Fitting a nanobody to a DUF2750 protein

How can a binder cover oily side chains that lie among acidic ones? This site on a DUF2750 domain-containing protein from Priestia flexa mixes the two along a helical stretch, flanked by strands and loops. Burying nonpolar surface is generally favorable, but burying a carboxylate costs it water that polar partners may have to replace.

Target: MNEREFTSLINSPADVRYNYFIKRVADYEEVWVIVDENNNVMLTKDDEGRDLIPMWPFKAFADYCIEESMINCSSEAIDLSEFMDEFLPDIENYEILPSVFWNLEDSGVLTVKDLLRDLNNELLSYK

Starting nanobody: QVQLVESGGGLVQAGGSLRLSCAASGITSSGNGMAWYRQDPGKQRALVARIIAGDLALYDDSVKGRFTISRDNAKNTVHLQMNSLKPEDTAVYYCNAYDYETGQNYWGQGTQVTVSS

Backbone model:
């Protein structure tokens, strides 16, 4: 991905970044999250105190969001099949919400059910 | 039928270590999550640590850097290495398995951890 495309996407509205996430994740079949040195997945909180897990379509976007204060953190890829079949059901069970394509300002926050619906719909276009 | 058997609890001095183990049997689905919870008197069970998707983990903030969860898939066993124990870690610890296909949670009988000052 070139610098112009990166800058355009990171500055785009959250709904544009969400649609980009759905298309790229369905195509490239991996999702990126931030982890610490113990493979603990990074959580954030919204203004209402809900637990969120930020996620990205490419490593570069996740890495952009690793602030200096986040000592010993790195980005990690999850295979799309593991993401849909294991990761999302697990976080739903803990009432943690996906935070899609966070850019340090906002993200697409939605239910696991709605995220799975949108991913499955996009995957149908490849069959 | 699903059975979860915990072991490794006990009495330990502050600053000490314990290793909890949980062996699961009877799980017929192709995949399940495994976790450790704790329960304080009069409170609901609270997540301590969970293995999710491969080797990724979730930890409660109070135990990050002190506790490590691990899984031995060959034996369908989960472990919780508890280092630098504090009196506030005193609780009953429960093993949990979550069936990805059915959405069912299964629980062990619990093991007492007591940390003396």

Numbering is sequential along each chain, with no antibody scheme applied. At the start, the binder's CDR2 lies across target F87 and the neighboring loop, its CDR3 meets target E86, P89, D90 and N93, and its framework residues Y37 and L47 rest on target Y94. All mutations are in the binder. Every structure and outcome here is a computer prediction, and none has been measured.

1. Q: What follows from G33→A in CDR1 together with Y98→F in CDR3? A: The pair is predicted to impair binding, so the starting design stays. Beforehand, binder G33 grazes target D90 and binder Y98 lies against target P89 and N93. The mutant gains a methyl and loses a hydroxyl, but it cannot be placed reliably on the target, so there are no new contacts to explain the result.

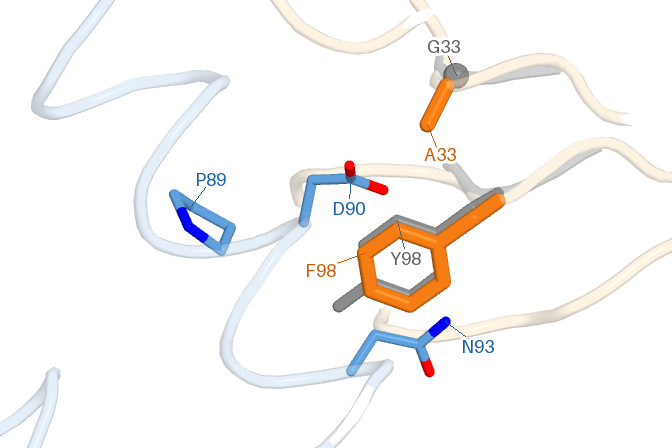
Binder G33→A and Y98→F beside target P89, D90 and N93, with old side chains in gray, new ones in orange and target residues in blue. Each close-up shows one of several predicted models, with close polar atoms joined by dashes; the text follows the consensus of the predictions, so the two can differ.

2. Q: How does Y98→W in CDR3 fare? A: It is expected to enhance affinity and becomes the best design so far. The indole covers target P89 and N93 just as the tyrosine does, so these contacts alone do not explain the gain. A shift in CDR2 may contribute: binder I52 moves from target D90 to the nonpolar I91, and the backbone of binder A53 hydrogen-bonds to D90, although binder D55 nears the like-charged target E76.

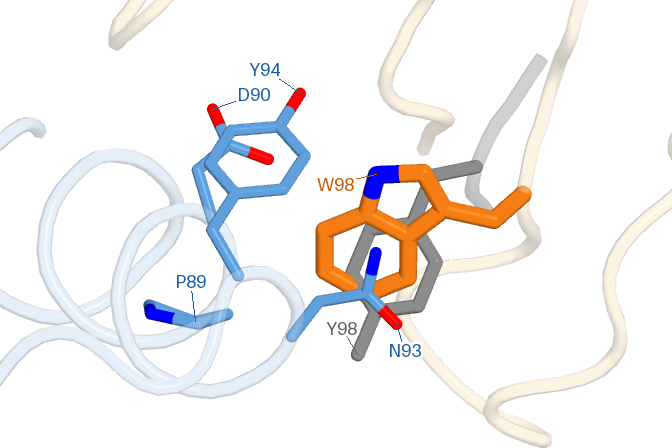
Binder Y98→W with target P89, D90, N93 and Y94.

3. Q: What happens when CDR2 takes G54→R and L56→F? A: This mutant is predicted to bind much more weakly and is set aside. Binder G54 originally skims target E82 and E86, while binder L56 sits on target V41, I78 and F87. Arginine might seem a natural partner for those acids, yet no dependable complex emerges, and neither mutation can be singled out.

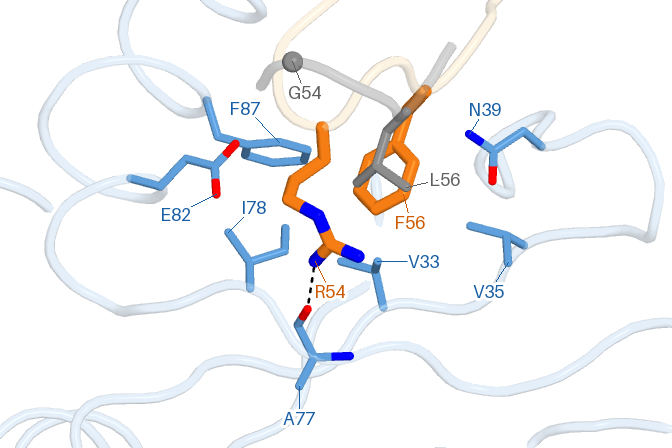
Binder G54→R and L56→F near target V35, I78, E82 and F87.

4. Q: What is the effect of R50→V in CDR2 with W98→H in CDR3? A: Together they are predicted to improve binding greatly, and both are carried forward. Binder V50 keeps the arginine's contact with target Y94. Binder H98 still covers target P89 and N93, now also reaching Y94 and hydrogen-bonding to D90. Binder A35 and Y37 settle against Y94 too. Smaller side chains plausibly let that ring nestle closer, though the credit belongs to the pair.

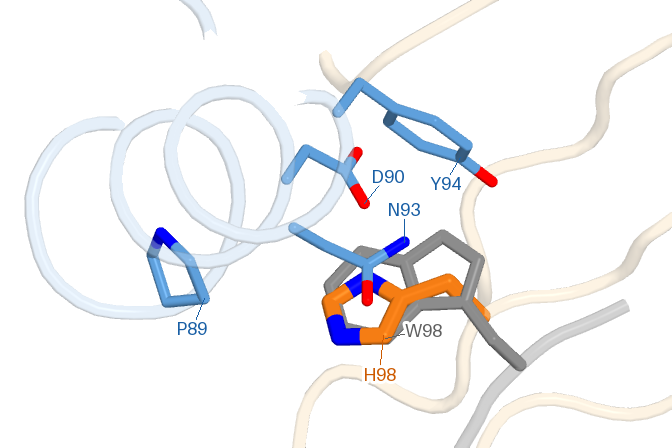
Binder W98→H with target P89, D90, N93 and Y94.

5. Q: How do I52→Y in CDR2 and Y100→R in CDR3 compare with the best design so far? A: They are expected to reduce affinity, and neither is kept. Binder Y52 adds target I91 to the isoleucine's partners, F87, D90 and Y94. Binder R100 forms salt bridges with target E86 and D90, which the tyrosine lies against. However, binder A53 and G54 lose their backbone hydrogen bonds to target D90 and E82. Exposed salt bridges may be too little compensation for a disturbed CDR2.

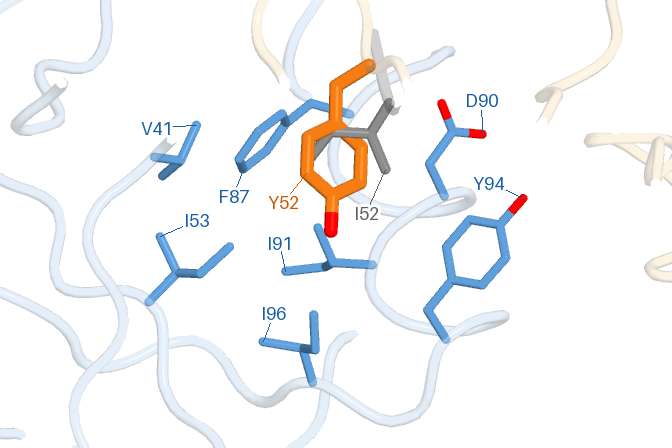
Binder I52→Y among target F87, D90, I91 and Y94.

6. Q: What comes of G33→S in CDR1 plus A53→V in CDR2? A: Predicted binding is essentially unchanged, so the best design so far stands. Binder S33 hydrogen-bonds to target D90 and Y94, which glycine only brushes. Binder V53 adds target E82 to the alanine's contacts with E86 and F87, but the backbone hydrogen bonds from binder positions 53 and 54 disappear. Gains and losses appear to cancel.

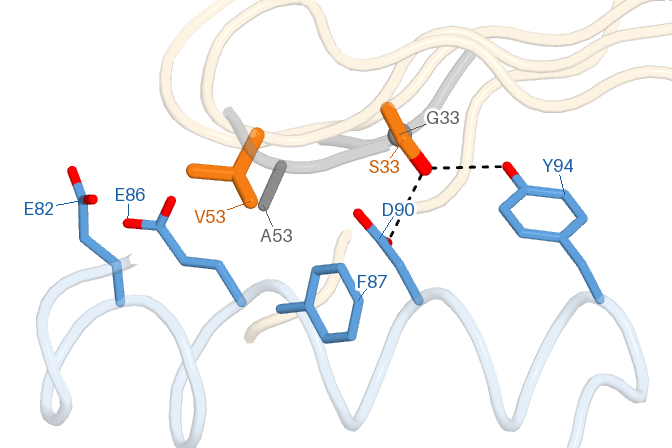
Binder G33→S and A53→V with target E82, E86, F87, D90 and Y94.

7. Q: What does A35→L do at the end of CDR1? A: It is predicted to impair binding severely and is dropped. Leucine touches target Y94 as alanine does, but binder Y37 and L47 both lose that ring. The larger side chain probably takes up room that Y94 needs, holding it away from the framework.

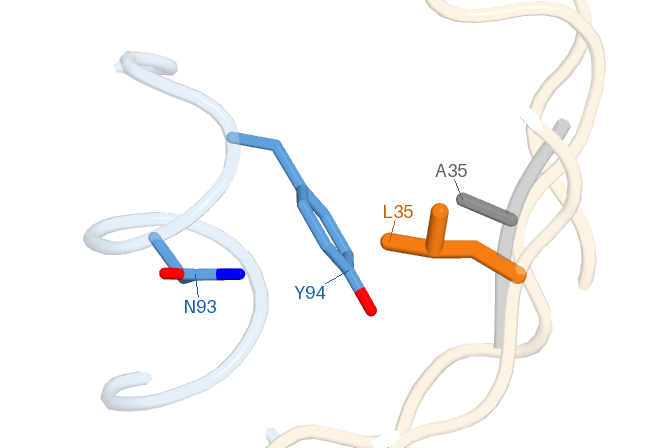
Binder A35→L beside target N93 and Y94.

8. Q: And M34→L, the adjacent CDR1 position? A: The mutant is predicted to bind more weakly, so methionine stays. Either side chain has only a glancing contact with target Y94, but binder H98 loses its contact with that ring. Position 34 usually points into a nanobody's core, so a branched replacement may act indirectly, by shifting the residues that face the target.

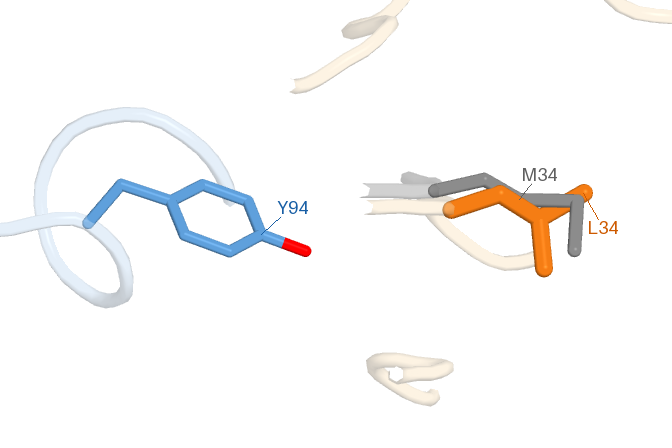
Binder M34→L near target Y94.

9. Q: Where does N105→Y in CDR3 lead? A: A large reduction in affinity is expected, and the mutation is not kept. Binder N105 hydrogen-bonds to target N93, whereas tyrosine merely leans on it. Binder A35 and I52 also lose target Y94, and binder A53 loses target F87. A compact amide seems to suit this polar spot better than a bulky ring.

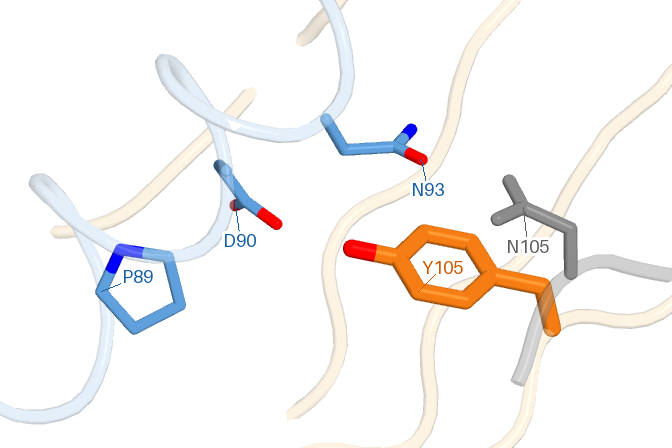
Binder N105→Y with target P89, D90 and N93.

10. Q: What is the result of G33→W in CDR1? A: Tryptophan is predicted to impair binding sharply, so glycine remains. Binder G33 lies just within reach of target D90 and Y94, and the mutant has no trustworthy placement on the target. The likely cause is that the gap there is too narrow for an indole.

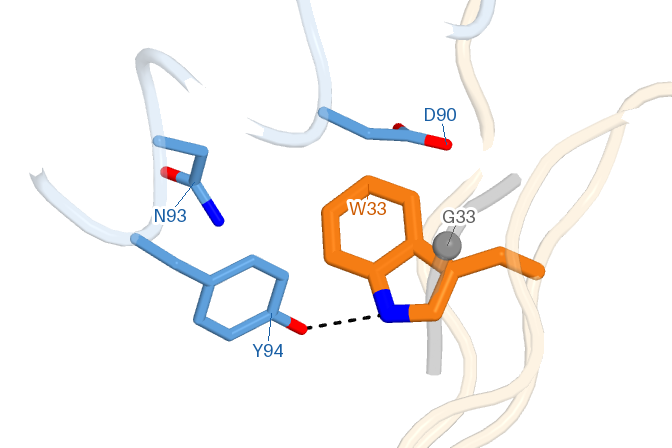
Binder G33→W near target D90, N93 and Y94.

11. Q: What about G33→A in CDR1 with H98→F in CDR3? A: This mutant is predicted to bind more tightly and becomes the best design so far. Binder A33 rests on target Y94, which glycine only grazes. Binder F98 gives up the histidine's hydrogen bond to target D90 but lies against P89, D90, N93 and Y94. The sequence differs from mutant 1 only in having valine rather than arginine at position 50. In this setting, then, valine is favored, perhaps because it leaves room for nonpolar packing around Y94.

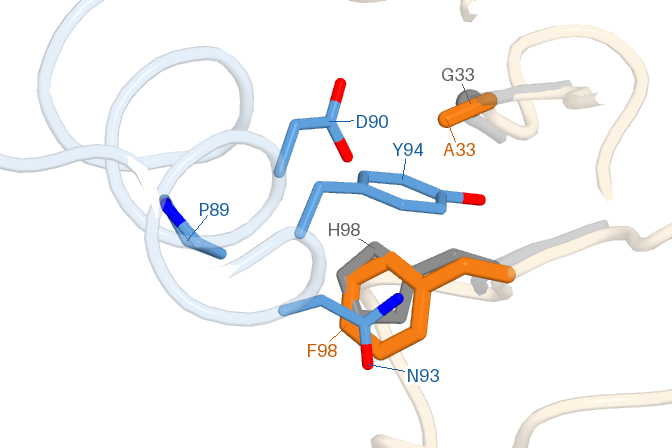
Binder G33→A and H98→F with target P89, D90, N93 and Y94.

12. Q: How does the design respond to Y100→L in CDR3? A: Expected affinity stays about level, and tyrosine is retained. Binder Y100 now lies on target D85 and E86, while leucine touches E86 and P89. Binder F98 loses P89, and binder D61 loses a salt bridge to target K45. The even result suggests that position 100 does not need an aromatic ring.

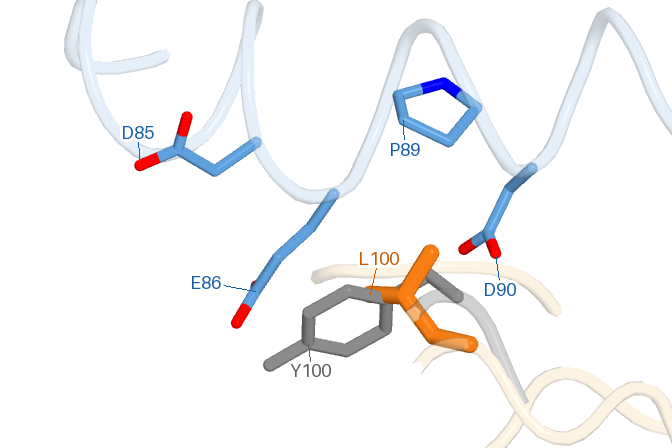
Binder Y100→L with target D85, E86, P89 and D90.

13. Q: What do D55→T and Y59→F do in CDR2? A: They are predicted to impair binding and are discarded. Binder position 55 still scarcely reaches target N39, and position 59 still rests on target N40, so the direct contacts explain little. The loop may have shifted, since binder G54 loses its backbone hydrogen bond to target E82, and binder A53 and L58 lose target E86 and I96, respectively.

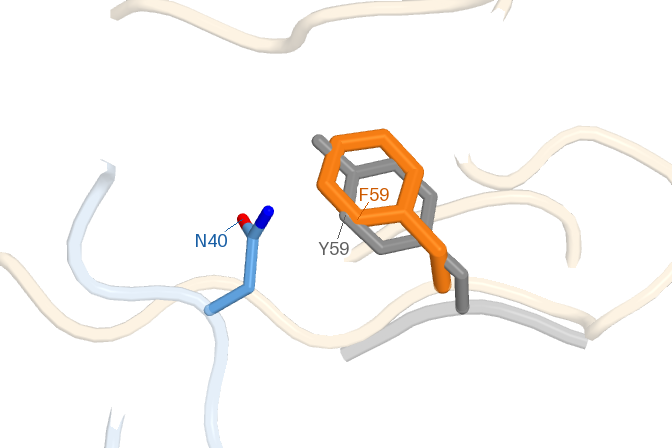
Binder Y59→F beside target N40.

14. Q: How does A35→S in CDR1 fare alongside G54→P in CDR2? A: The combination is expected to reduce affinity greatly and is not adopted. Serine keeps the alanine's contact with target Y94 and adds a hydrogen bond. Proline touches target I78 and E82, but it has no backbone NH, and the glycine's hydrogen bond to E82 is gone. Binder A53 also loses target F87. A stiffened turn is a plausible cause, though the serine may contribute.

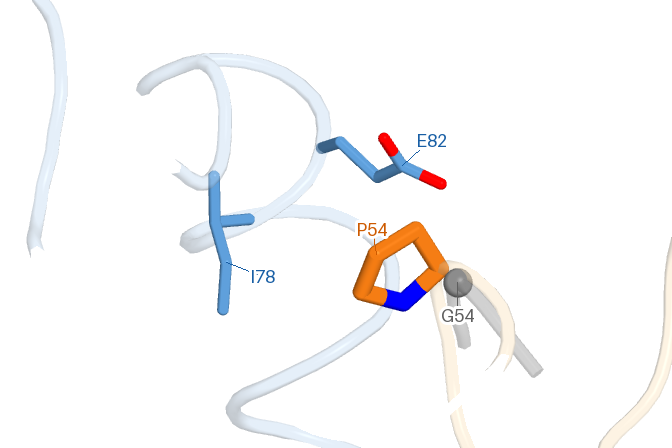
Binder G54→P with target I78 and E82.

15. Q: What happens with I52→L and A53→S in CDR2? A: Binding is predicted to remain much the same, so the best design so far is unchanged. Binder L52 keeps target F87 and D90 and adds I91. Binder S53 retains the backbone hydrogen bond to D90 and bonds to it through the side chain too, but gives up the alanine's packing on target E86 and F87. With binder G54 also releasing target E82, this looks like an even trade.

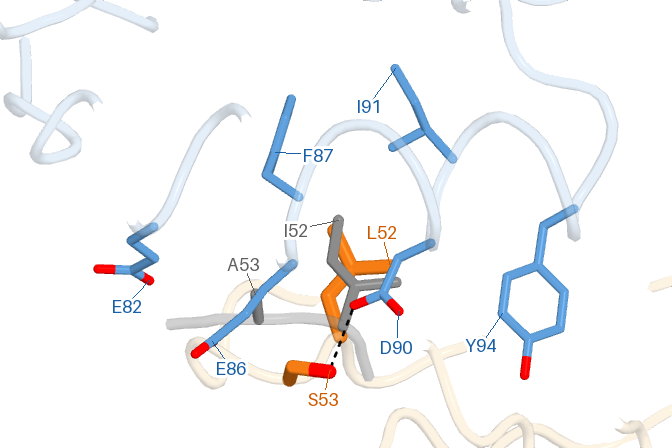
Binder I52→L and A53→S with target E86, F87, D90 and I91.

16. Q: What is the outcome of I52→H and D55→H in CDR2? A: Much weaker binding is predicted, and both are left behind. Binder H52 keeps target F87 but leaves D90, touching E86 and hydrogen-bonding to E82. Binder H55 presses on target N39, which aspartate hardly reaches, and hydrogen-bonds to target E76. Meanwhile, binder A33 loses target Y94, and binder A53 loses target E86 and F87. The new polar contacts seem to come at the expense of central packing.

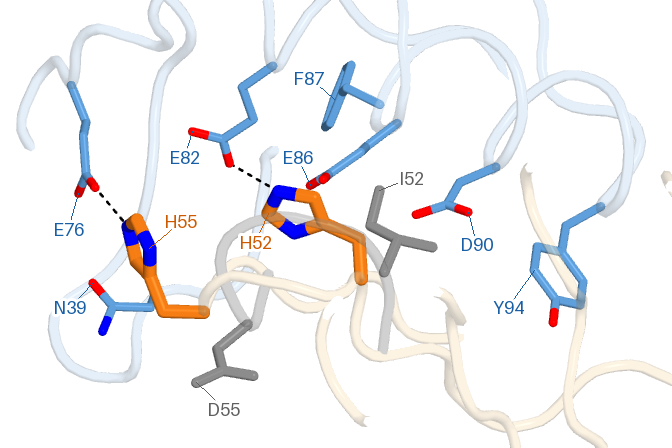
Binder I52→H and D55→H with target N39, E76, E82, E86 and F87.

17. Q: What does L56→F do by itself in CDR2? A: No appreciable change in affinity is expected, so leucine stays. Binder L56 here touches target F87, while phenylalanine also spreads over target V33, V35, N39, V41, E76 and I78. The contacts do not explain why wider coverage earns nothing. The result does cast suspicion on G54→R in mutant 3, although that mutant has a different background.

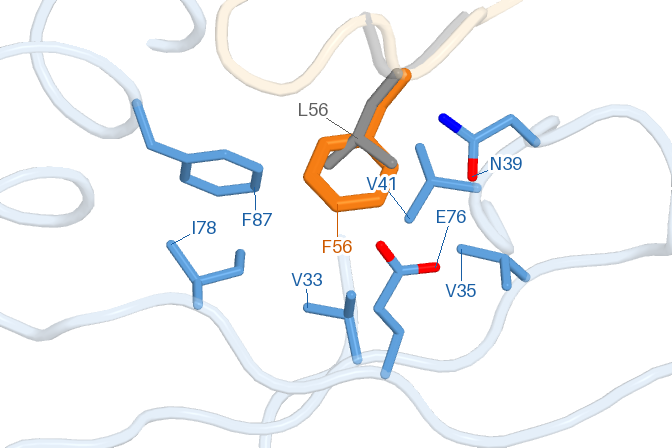
Binder L56→F among target V33, V35, V41, I78 and F87.

18. Q: What follows from A33→F in CDR1 with D55→Q in CDR2? A: The mutant is predicted to bind far more weakly and is not kept. Binder A33 sits against target Y94 and binder D55 just brushes target N39, but the mutant yields no reliable complex. Crowding at position 33 would agree with the tryptophan result, although glutamine's effect is not separated.

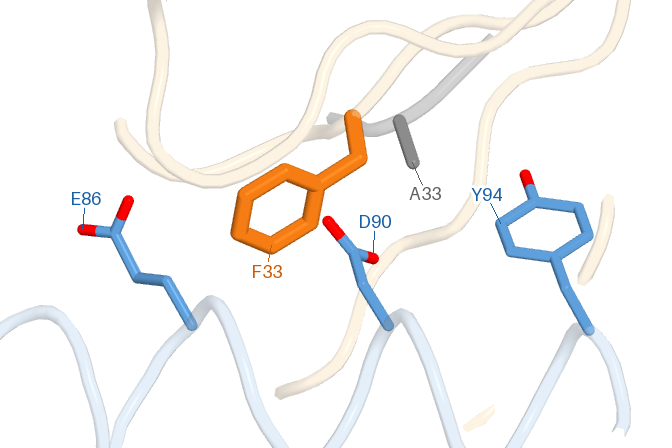
Binder A33→F near target E86, D90 and Y94.

The best design overall is mutant 11, which differs from the start by G33→A, R50→V and Y98→F. It is predicted to bind much more tightly than the starting nanobody, and its interface is modelled with confidence.

Final nanobody: QVQLVESGGGLVQAGGSLRLSCAASGITSSGNAMAWYRQDPGKQRALVAVIIAGDLALYDDSVKGRFTISRDNAKNTVHLQMNSLKPEDTAVYYCNAFDYETGQNYWGQGTQVTVSS

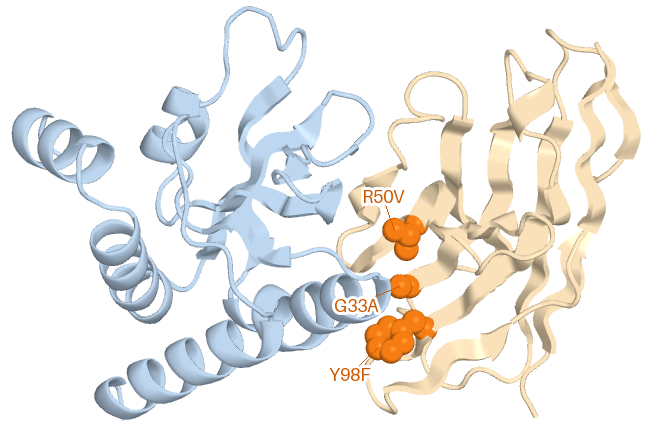
The whole final complex, with the target in pale blue, the binder in pale orange and side chains that differ from the start as orange spheres.

What does this target want from a binder? Above all, the predictions favor a snug, mostly nonpolar pocket for target Y94, formed by binder A33, A35, Y37, L47, V50, N96 and F98. They favor small side chains at 33 and 35, valine over arginine at 50, and a ring at 98 that also covers target P89 and N93. Binder N105 supplies a hydrogen bond to N93, and M34 is preferred to leucine behind the pocket.

In CDR2, the favored designs have an aliphatic residue at 52 against target F87, a small one at 53 and glycine at 54, with the backbone hydrogen-bonding to target D90 and E82. Further along, binder A57 pairs its backbone with target N39 and V41, and binder L58 covers a hydrophobic patch around target L43. Positions 56 and 100 allow some choice between leucine and an aromatic ring.

The predictions argue against bulk at 33, 35 and 105 and, less certainly because these come with other mutations, against rings at 52 or arginine or proline at 54. Added salt bridges and hydrogen bonds to the target's acids bring no predicted gain in mutants that also disturb the central packing or the CDR2 backbone bonds.